# Reshaping a nanobody against a ketosteroid isomerase-related protein

The nanobody covers a patch of helix, strands and loops on its target, a ketosteroid isomerase-related protein from Actinomycetes. Aromatic, aliphatic and charged side chains share this surface.

Target sequence: MLDHVNARPGDIDGATTTDEVRSALERYHDAVNRHDLDAVVAAFTDDGLIDCTPPPDGERYEGAAGVRALFRQLFDSDERTFETEELIVAGDRAVVRWRHHWVDAAGRPGHVRGVDVLRVRHGRIAEKLSYVKG

Starting nanobody: QVQLVESGGGLVQPGGSLRLSCAASGSVYGIYRMGWYRQAPGEQRESVASMFLSGRAKYADSVKGRFTISRDNAKNTVALQMNSLKPEDTAVYYCHAVQIIGDNLSIYWGQGTQVTVSS

The two are predicted to dock like this:
């Protein structure tokens, strides 16, 4: 039987997938903080899904056009900073505990915290399901 | 949901002053921008002034130097001091707010308050 199978360089299943997911999310979050609309859109797969969760039913944005429409509106008014509190990666899935934070004109800090559940495919985000801490 | 209620409109002679106020109530956390738009009969609604949570303000060219926007983030109110009013400032003035929670953006409008500048 077989076989003198050589281990391929870089063919460490979990480690390679984890690095791809981490890198994809870092590029996306960095693009968000730069308000770089083209980079945000490019961070998603062509059929990527963002599912925002306003009560009661949320709102879905699909594909490059949907992602662009959402972030165009956000960047017109958004003075928040996105920060990852914790990243958990399992295969092609990730859970990000995040915070959006800001400082107002009087110097008072504010924040909102939440969780994203994501799927990454070929170095790009295929799904981003968002839940805001109540 | 957020409700916006304007006050302070009215009739004034050219050169006069008015102060508009707007109070936000309801689920007001995460309102990042508040401001004023106006619409004259037969015209499109246009931005007049807005103020970001950071205190940064923007004004239409036609009102710079005459109008001053101010915002009280603790009370969730915005005001527009309108000086040196002209007949062309005649319009319905609408309070406007942009709320962002996570990636969910919502836009709210007040009912409008009439400003009339005439001799």
């Amino acid at each position: 039987m077989l076989d003198h199978v050589n281990a391929r360089p870089g063919d460490i299943d979990g480690a390679t997938t984890t690095d791809e997911v981490r890198s994809a999310l870092e590029r996306y979050h960095d693009a968000v903080n730069r308000h770089d609309l083209d980079a945000v859109v490019a961070a998603f797969t062509d059929d990527g899904l963002i599912d925002c969760t306003p009560p009661p039913d949320g709102e879905r944005y699909e594909g490059a056009a949907g992602v662009r429409a959402l972030f165009r509106q956000l960047f017109d008014s958004d003075e928040r900073t996105f920060e990852t509190e914790e990243l958990i990666v399992a295969g092609d899935r990730a859970v990000v505990r995040w915070r959006h934070h800001w400082v107002d004109a009087a110097g008072r800090p504010g924040h909102v915290r939440g969780v994203d559940v994501l799927r990454v495919r070929h170095g790009r985000i295929a799904e981003k399901l968002s839940y805001v801490k109540g | 949901q957020v409700q916006l209620v304007e006050s302070g409109g009215g009739l004034v002679q050219p050169g006069g002053s008015l102060r508009l106020s707007c109070a936000a109530s309801g689920s007001v956390y995460g309102i990042y921008r508040m401001g004023w738009y106006r619409q004259a009969p037969g015209e499109q609604r246009e931005s007049v002034a807005s103020m970001f949570l950071s205190g940064r303000a923007k004004y239409a060219d036609s009102v710079k130097g005459r109008f001053t926007i101010s915002r009280d983030n603790a009370k969730n109110t915005v005001a527009l001091q309108m000086n040196s009013l002209k007949p062309e400032d005649t319009a319905v003035y609408y309070c406007h707010a942009v709320q962002i929670i996570g990636d969910n953006l919502s836009i709210y409008w007040g009912q409008g308050t009439q400003v009339t500048v005439s001799s």

All structures and binding outcomes here are computed, and none is measured. Numbering runs sequentially along each chain, without an antibody scheme. Substitutions are always in the nanobody and are made on the template, the best design so far.

## Trial 1: Ile101→Met and Leu105→Gln

Problem: What follows when CDR3 takes Ile101→Met and Leu105→Gln?

Solution: Predicted affinity is far lower. In the template, Ile101 rests on target Val132, and Leu105 on target Gln73 and Leu74. The variant cannot be placed reliably, so poorer hydrophobic packing is only an inference.

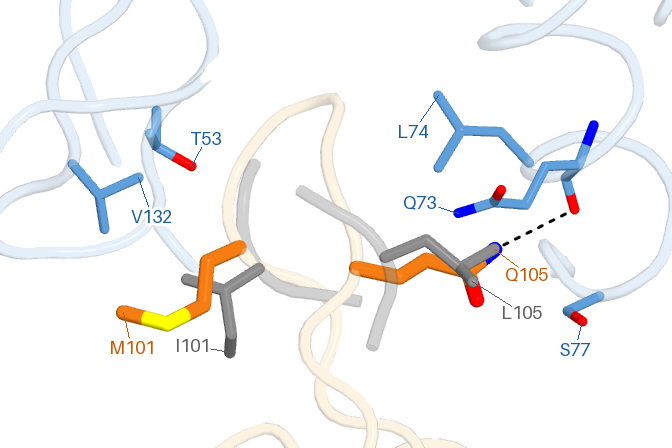
Ile101→Met and Leu105→Gln near target Gln73, Leu74 and Val132, with old side chains gray, new ones orange and target residues blue. Only one of the repeated predictions is pictured each time, with dashes for its possible hydrogen bonds; the description keeps to bonds found in a majority of the models.

## Trial 2: Ser54→Tyr and Gly102→Asp

Problem: How do the larger side chains of Ser54→Tyr and Gly102→Asp fare?

Solution: They give much lower predicted affinity. Ser54 hydrogen-bonds to target Glu79 through both backbone and side chain, while the Gly102 backbone bonds to target Arg80. Added bulk may disrupt these bonds, though no dependable complex emerges.

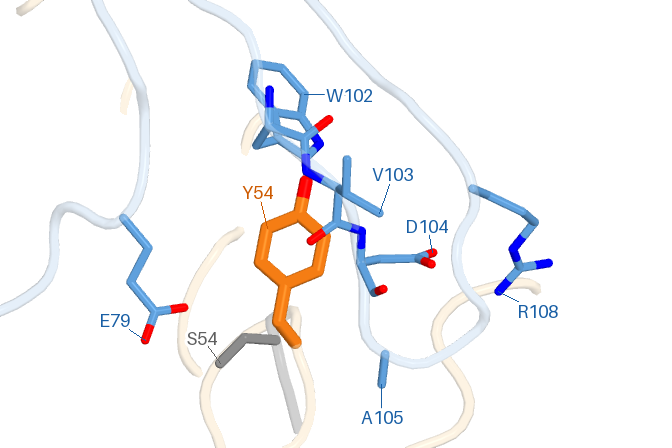
Ser54→Tyr, overlaid on the template's pose, near target Glu79 and Asp104.

## Trial 3: Tyr32→Val and Leu53→Phe

Problem: Tyr32→Val removes a ring and Leu53→Phe adds one. What results?

Solution: Predicted affinity is sharply lower, and the binding mode is uncertain. Tyr32 ordinarily lies against target Arg80 and Trp102. Leu53 meets target Trp102 and Asp104, with a backbone hydrogen bond to target Ala105. Valine may leave a gap, or phenylalanine may crowd its neighbors.

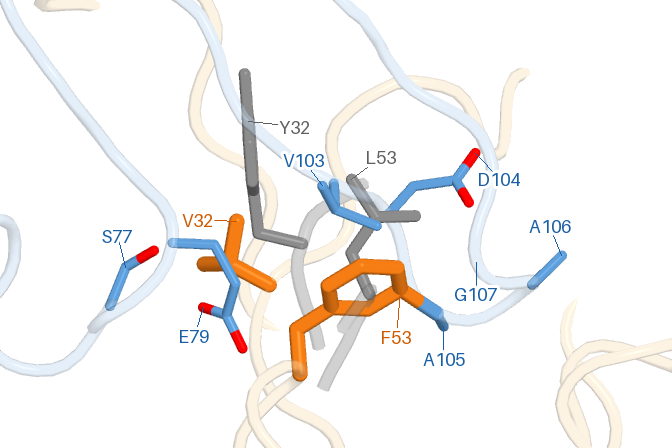
Leu53→Phe and Tyr32→Val beside target Glu79, Asp104 and Ala105.

## Trial 4: Arg56→Tyr and Gly102→Trp

Problem: What do the aromatic substitutions Arg56→Tyr and Gly102→Trp do?

Solution: The variant has far lower predicted affinity and no trustworthy placement. Arg56 only grazes target Glu79, so suspicion falls on tryptophan disturbing the backbone bond to target Arg80, although neither substitution is tested alone.

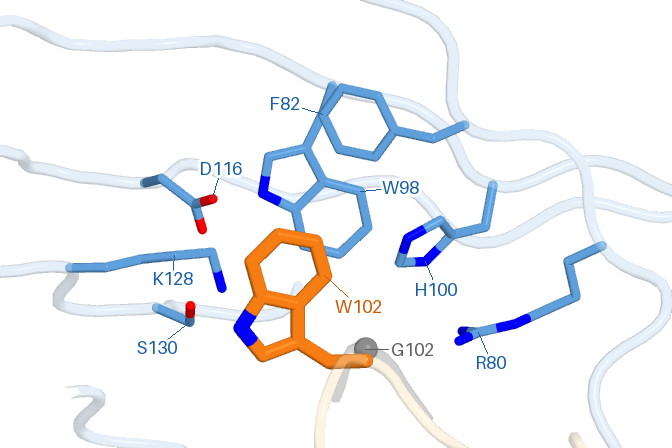
Gly102→Trp, overlaid on the template's pose, among target Arg80, Phe82 and Trp98.

## Trial 5: Tyr29→Gln and Asp103→Leu

Problem: How does the interface respond to Tyr29→Gln and Asp103→Leu?

Solution: Predicted affinity is much lower. Tyr29 contacts target Trp102 and Val112 and hydrogen-bonds to the backbone of target His111. Asp103 touches target Leu74 and forms a salt bridge with target Lys128. Losing either ring or charge could matter, but the new contacts are unresolved.

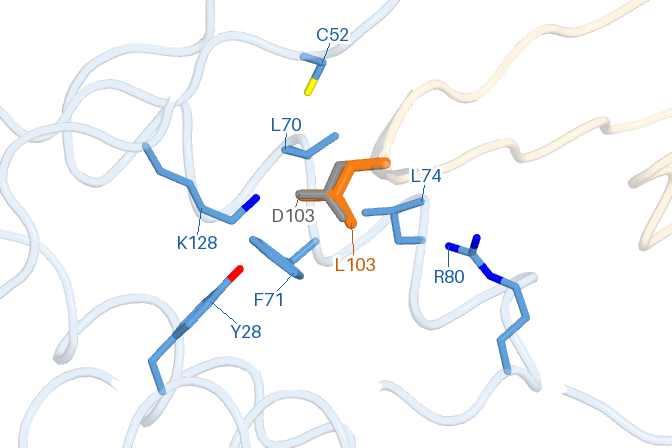
Asp103→Leu near target Leu74 and Lys128.

## Trial 6: Tyr32→Ile and Ile101→Pro

Problem: Where do Tyr32→Ile and Ile101→Pro leave the design?

Solution: Its predicted affinity is lower. Ile32 loses tyrosine's packing against target Arg80 and Trp102, and Pro101 merely brushes target Val112 and Val132. Binder Asp103 gains contacts with target Cys52 and Thr53, apparently too little to compensate, as binder Tyr29, Ile100 and Asp103 also lose some packing.

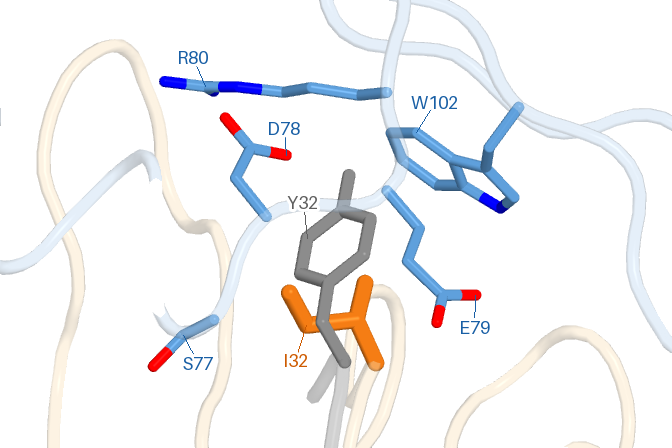
Tyr32→Ile beside target Arg80 and Trp102.

## Trial 7: Tyr29→Phe and Asn104→Ser

Problem: What comes of trimming side chains with Tyr29→Phe and Asn104→Ser?

Solution: Predicted affinity is about unchanged, and the template stays. Phe29 still meets target Val112 but loses target Trp102 and the bond to target His111. Ser104 touches target Pro54, as asparagine does. The tyrosine hydroxyl therefore seems dispensable here.

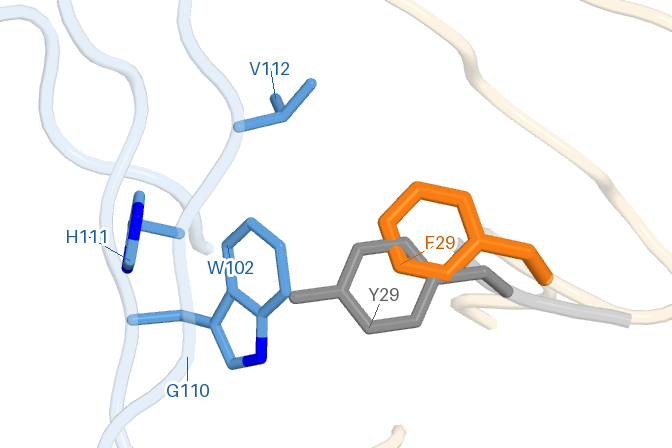
Tyr29→Phe with target Trp102, His111 and Val112.

## Trial 8: Phe52→Leu and Ser54→Leu

Problem: How does CDR2 take Phe52→Leu and Ser54→Leu?

Solution: Far lower predicted affinity follows, without a credible bound structure. Phe52 sits against target Ser77 and Glu79 in the template. Leucine at 54 cannot reproduce serine's side-chain bond to that glutamate, one plausible cause.

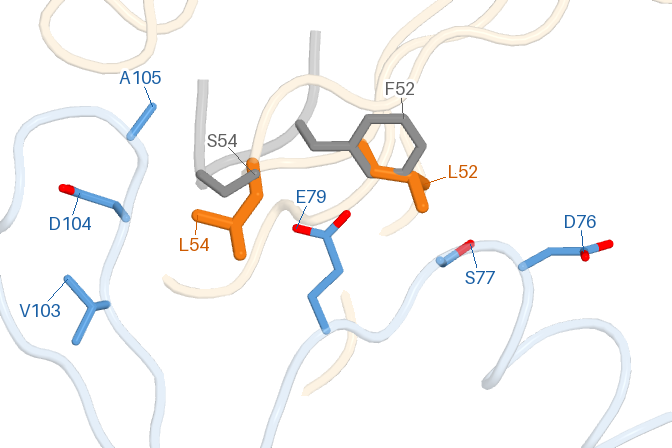
Ser54→Leu and Phe52→Leu near target Ser77 and Glu79.

## Trial 9: Leu53→Pro and Ile101→Val

Problem: What is the effect of Leu53→Pro with Ile101→Val?

Solution: Predicted affinity is much lower. Proline restricts the backbone and lacks an amide hydrogen, which may break the bond to target Ala105. The shorter valine may also reach target Val132 less well. The modelled complex is too uncertain to decide.

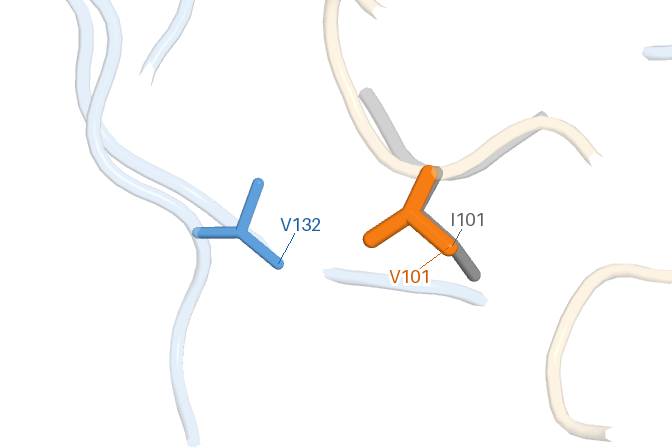
Ile101→Val, overlaid on the template's pose, beside target Val132.

## Trial 10: Ser54→Lys and Val98→Ile

Problem: Ser54→Lys adds a positive charge and Val98→Ile a carbon. What happens?

Solution: Predicted affinity falls far lower, with no clear docking position. Lysine could in principle pair with target Glu79, but may be too long to replace serine's close hydrogen bonds. Isoleucine might also crowd target Ser77, where Val98 rests.

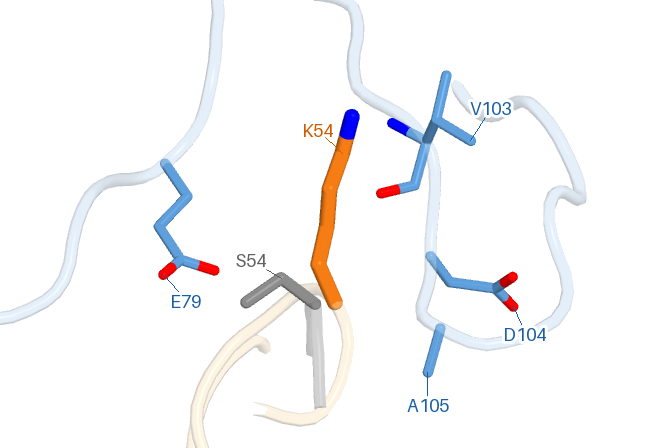
Ser54→Lys, overlaid on the template's pose, near target Glu79 and Asp104.

## Trial 11: Val98→Asn and Gly102→Ser

Problem: How do the polar substitutions Val98→Asn and Gly102→Ser compare with the template?

Solution: Their predicted affinity is far lower, and the new geometry is unsettled. Valine's packing against target Ser77 and glycine's bond to target Arg80 are both at stake. Perhaps position 102 needs glycine's backbone freedom, though every replacement comes with a second substitution.

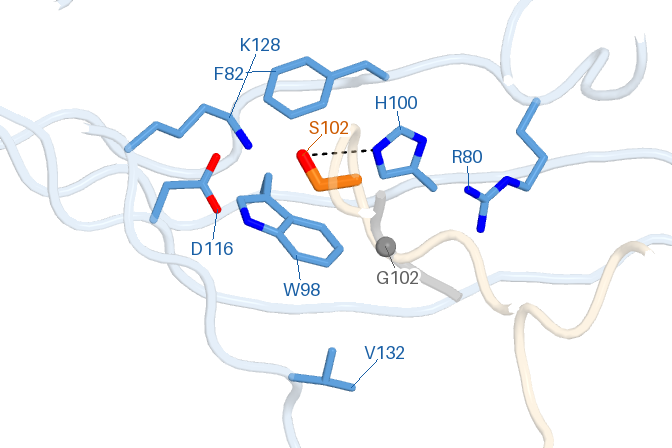
Gly102→Ser near target Arg80, Trp98 and His100.

## Trial 12: Phe52→Thr and Leu53→Ile

Problem: What do the neighboring substitutions Phe52→Thr and Leu53→Ile bring?

Solution: Predicted affinity is higher, and both enter the template. Thr52 gives up phenylalanine's contact with target Ser77 but adds a hydrogen bond to target Glu79, a plausible source of the gain. Ile53 retains target Asp104 and the bond to target Ala105, while losing target Trp102. Elsewhere, binder Arg33 settles against target Ser77, and binder Asp103 leaves target Leu74.

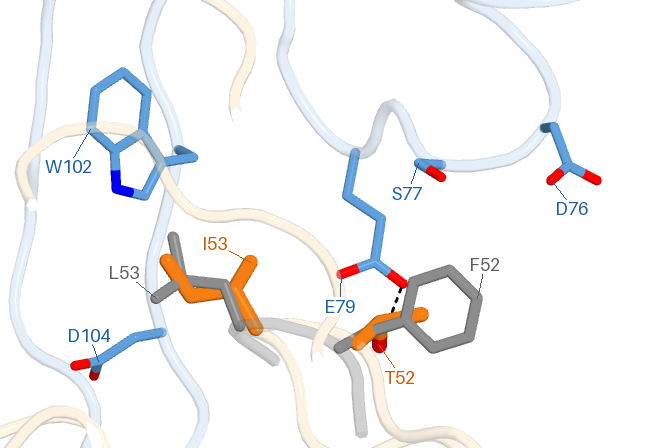
Leu53→Ile and Phe52→Thr with target Ser77, Glu79 and Asp104.

## Trial 13: Tyr32→Met and Asp103→Phe

Problem: How does this template respond to Tyr32→Met and Asp103→Phe?

Solution: The pair gives higher predicted affinity and is carried forward. Met32 preserves the packing against target Arg80 and Trp102. Phe103 exchanges the salt bridge to target Lys128 for contacts with the target's Phe71, Phe82, Trp98 and His100. Burying a ring among these aromatics may outweigh the lost charge pair.

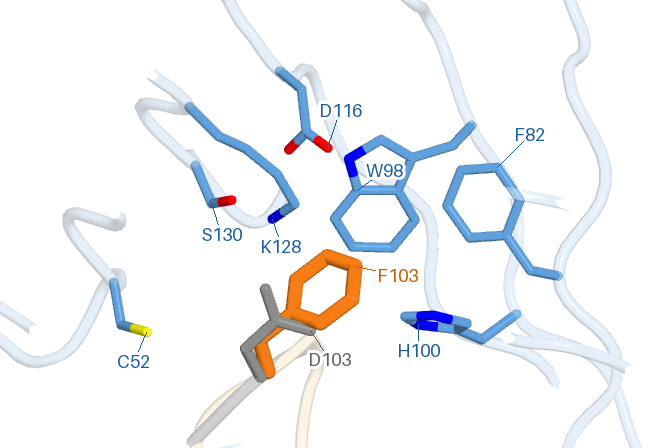
Asp103→Phe among target Phe82, Trp98, His100 and Lys128.

## Trial 14: Tyr29→Phe and Thr52→Asp

Problem: What happens when Tyr29→Phe accompanies Thr52→Asp?

Solution: Predicted affinity is far lower, so neither is kept. Asp52 replaces a hydrogen bond to target Glu79 with a nearby like charge, and binder Ser54 loses its backbone bond there. Binder Asn73 and Phe103 also lose packing. Phe29 keeps its ring contacts but not the bond to target His111. Since trial 7 tolerates Tyr29→Phe, repulsion is the likelier cause.

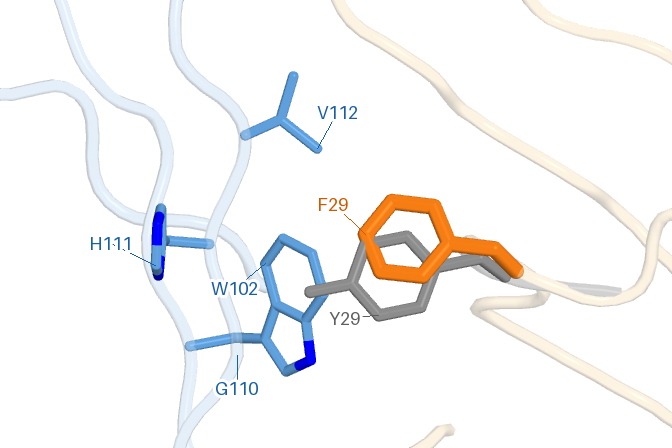
Tyr29→Phe beside target Trp102, His111 and Val112.

## Trial 15: Met32→Phe and Phe103→Asp

Problem: What results from Met32→Phe together with the reversal Phe103→Asp?

Solution: Predicted affinity is higher, making this the template. Phe32, like methionine, lies against target Arg80 and Trp102. Asp103 gives up the aromatic contacts, restores the salt bridge to target Lys128 and touches target Cys52. Only Tyr32→Phe separates this design from that of trial 12, so the predictions prefer phenylalanine to tyrosine there. Their shared contacts do not explain why.

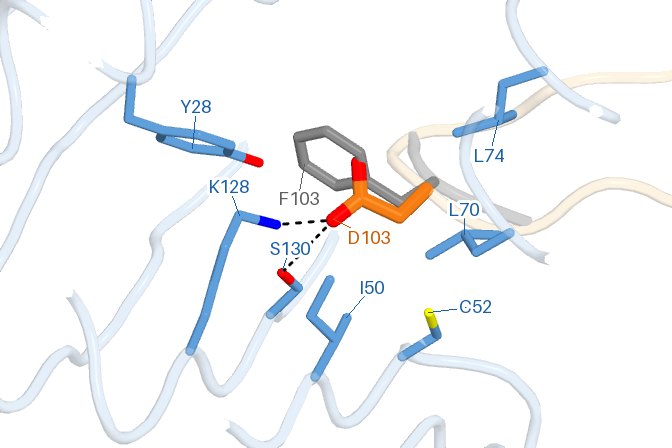
Phe103→Asp near target Cys52 and Lys128.

## What the target wants from a binder

The best design comes from trial 15. It carries Tyr32→Phe, Phe52→Thr and Leu53→Ile, with a confidently modelled interface and far higher predicted affinity than the start.

Final nanobody: QVQLVESGGGLVQPGGSLRLSCAASGSVYGIFRMGWYRQAPGEQRESVASMTISGRAKYADSVKGRFTISRDNAKNTVALQMNSLKPEDTAVYYCHAVQIIGDNLSIYWGQGTQVTVSS

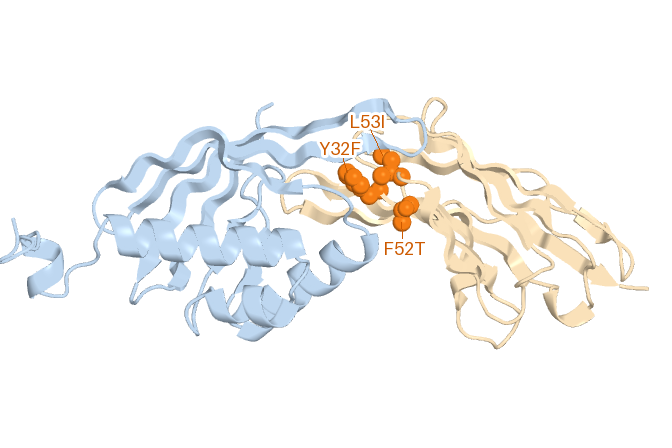
The final complex, with the target pale blue, the binder pale orange and side chains that differ from the start as orange spheres.

In CDR1, the predictions favor an aromatic ring at 29 and phenylalanine at 32, against target Arg80 and Trp102. In CDR2, they favor small hydroxyl-bearing residues at 52 and 54 for target Glu79, and a branched aliphatic at 53 whose backbone bonds to target Ala105. Binder Arg33 and Lys58 pair with target Asp76, and binder Arg56 with target Glu79.

In CDR3, they favor keeping aliphatic residues at 98, 100, 101 and 105, and glycine at 102. Position 103 appears to accept either aspartate for target Lys128 or phenylalanine for the target's aromatic cluster.

Paired substitutions leave individual blame uncertain, but the predictions argue against negative charge at binder position 52, proline at 53, bulk at 54, valine or isoleucine at 32, and a side chain at 102.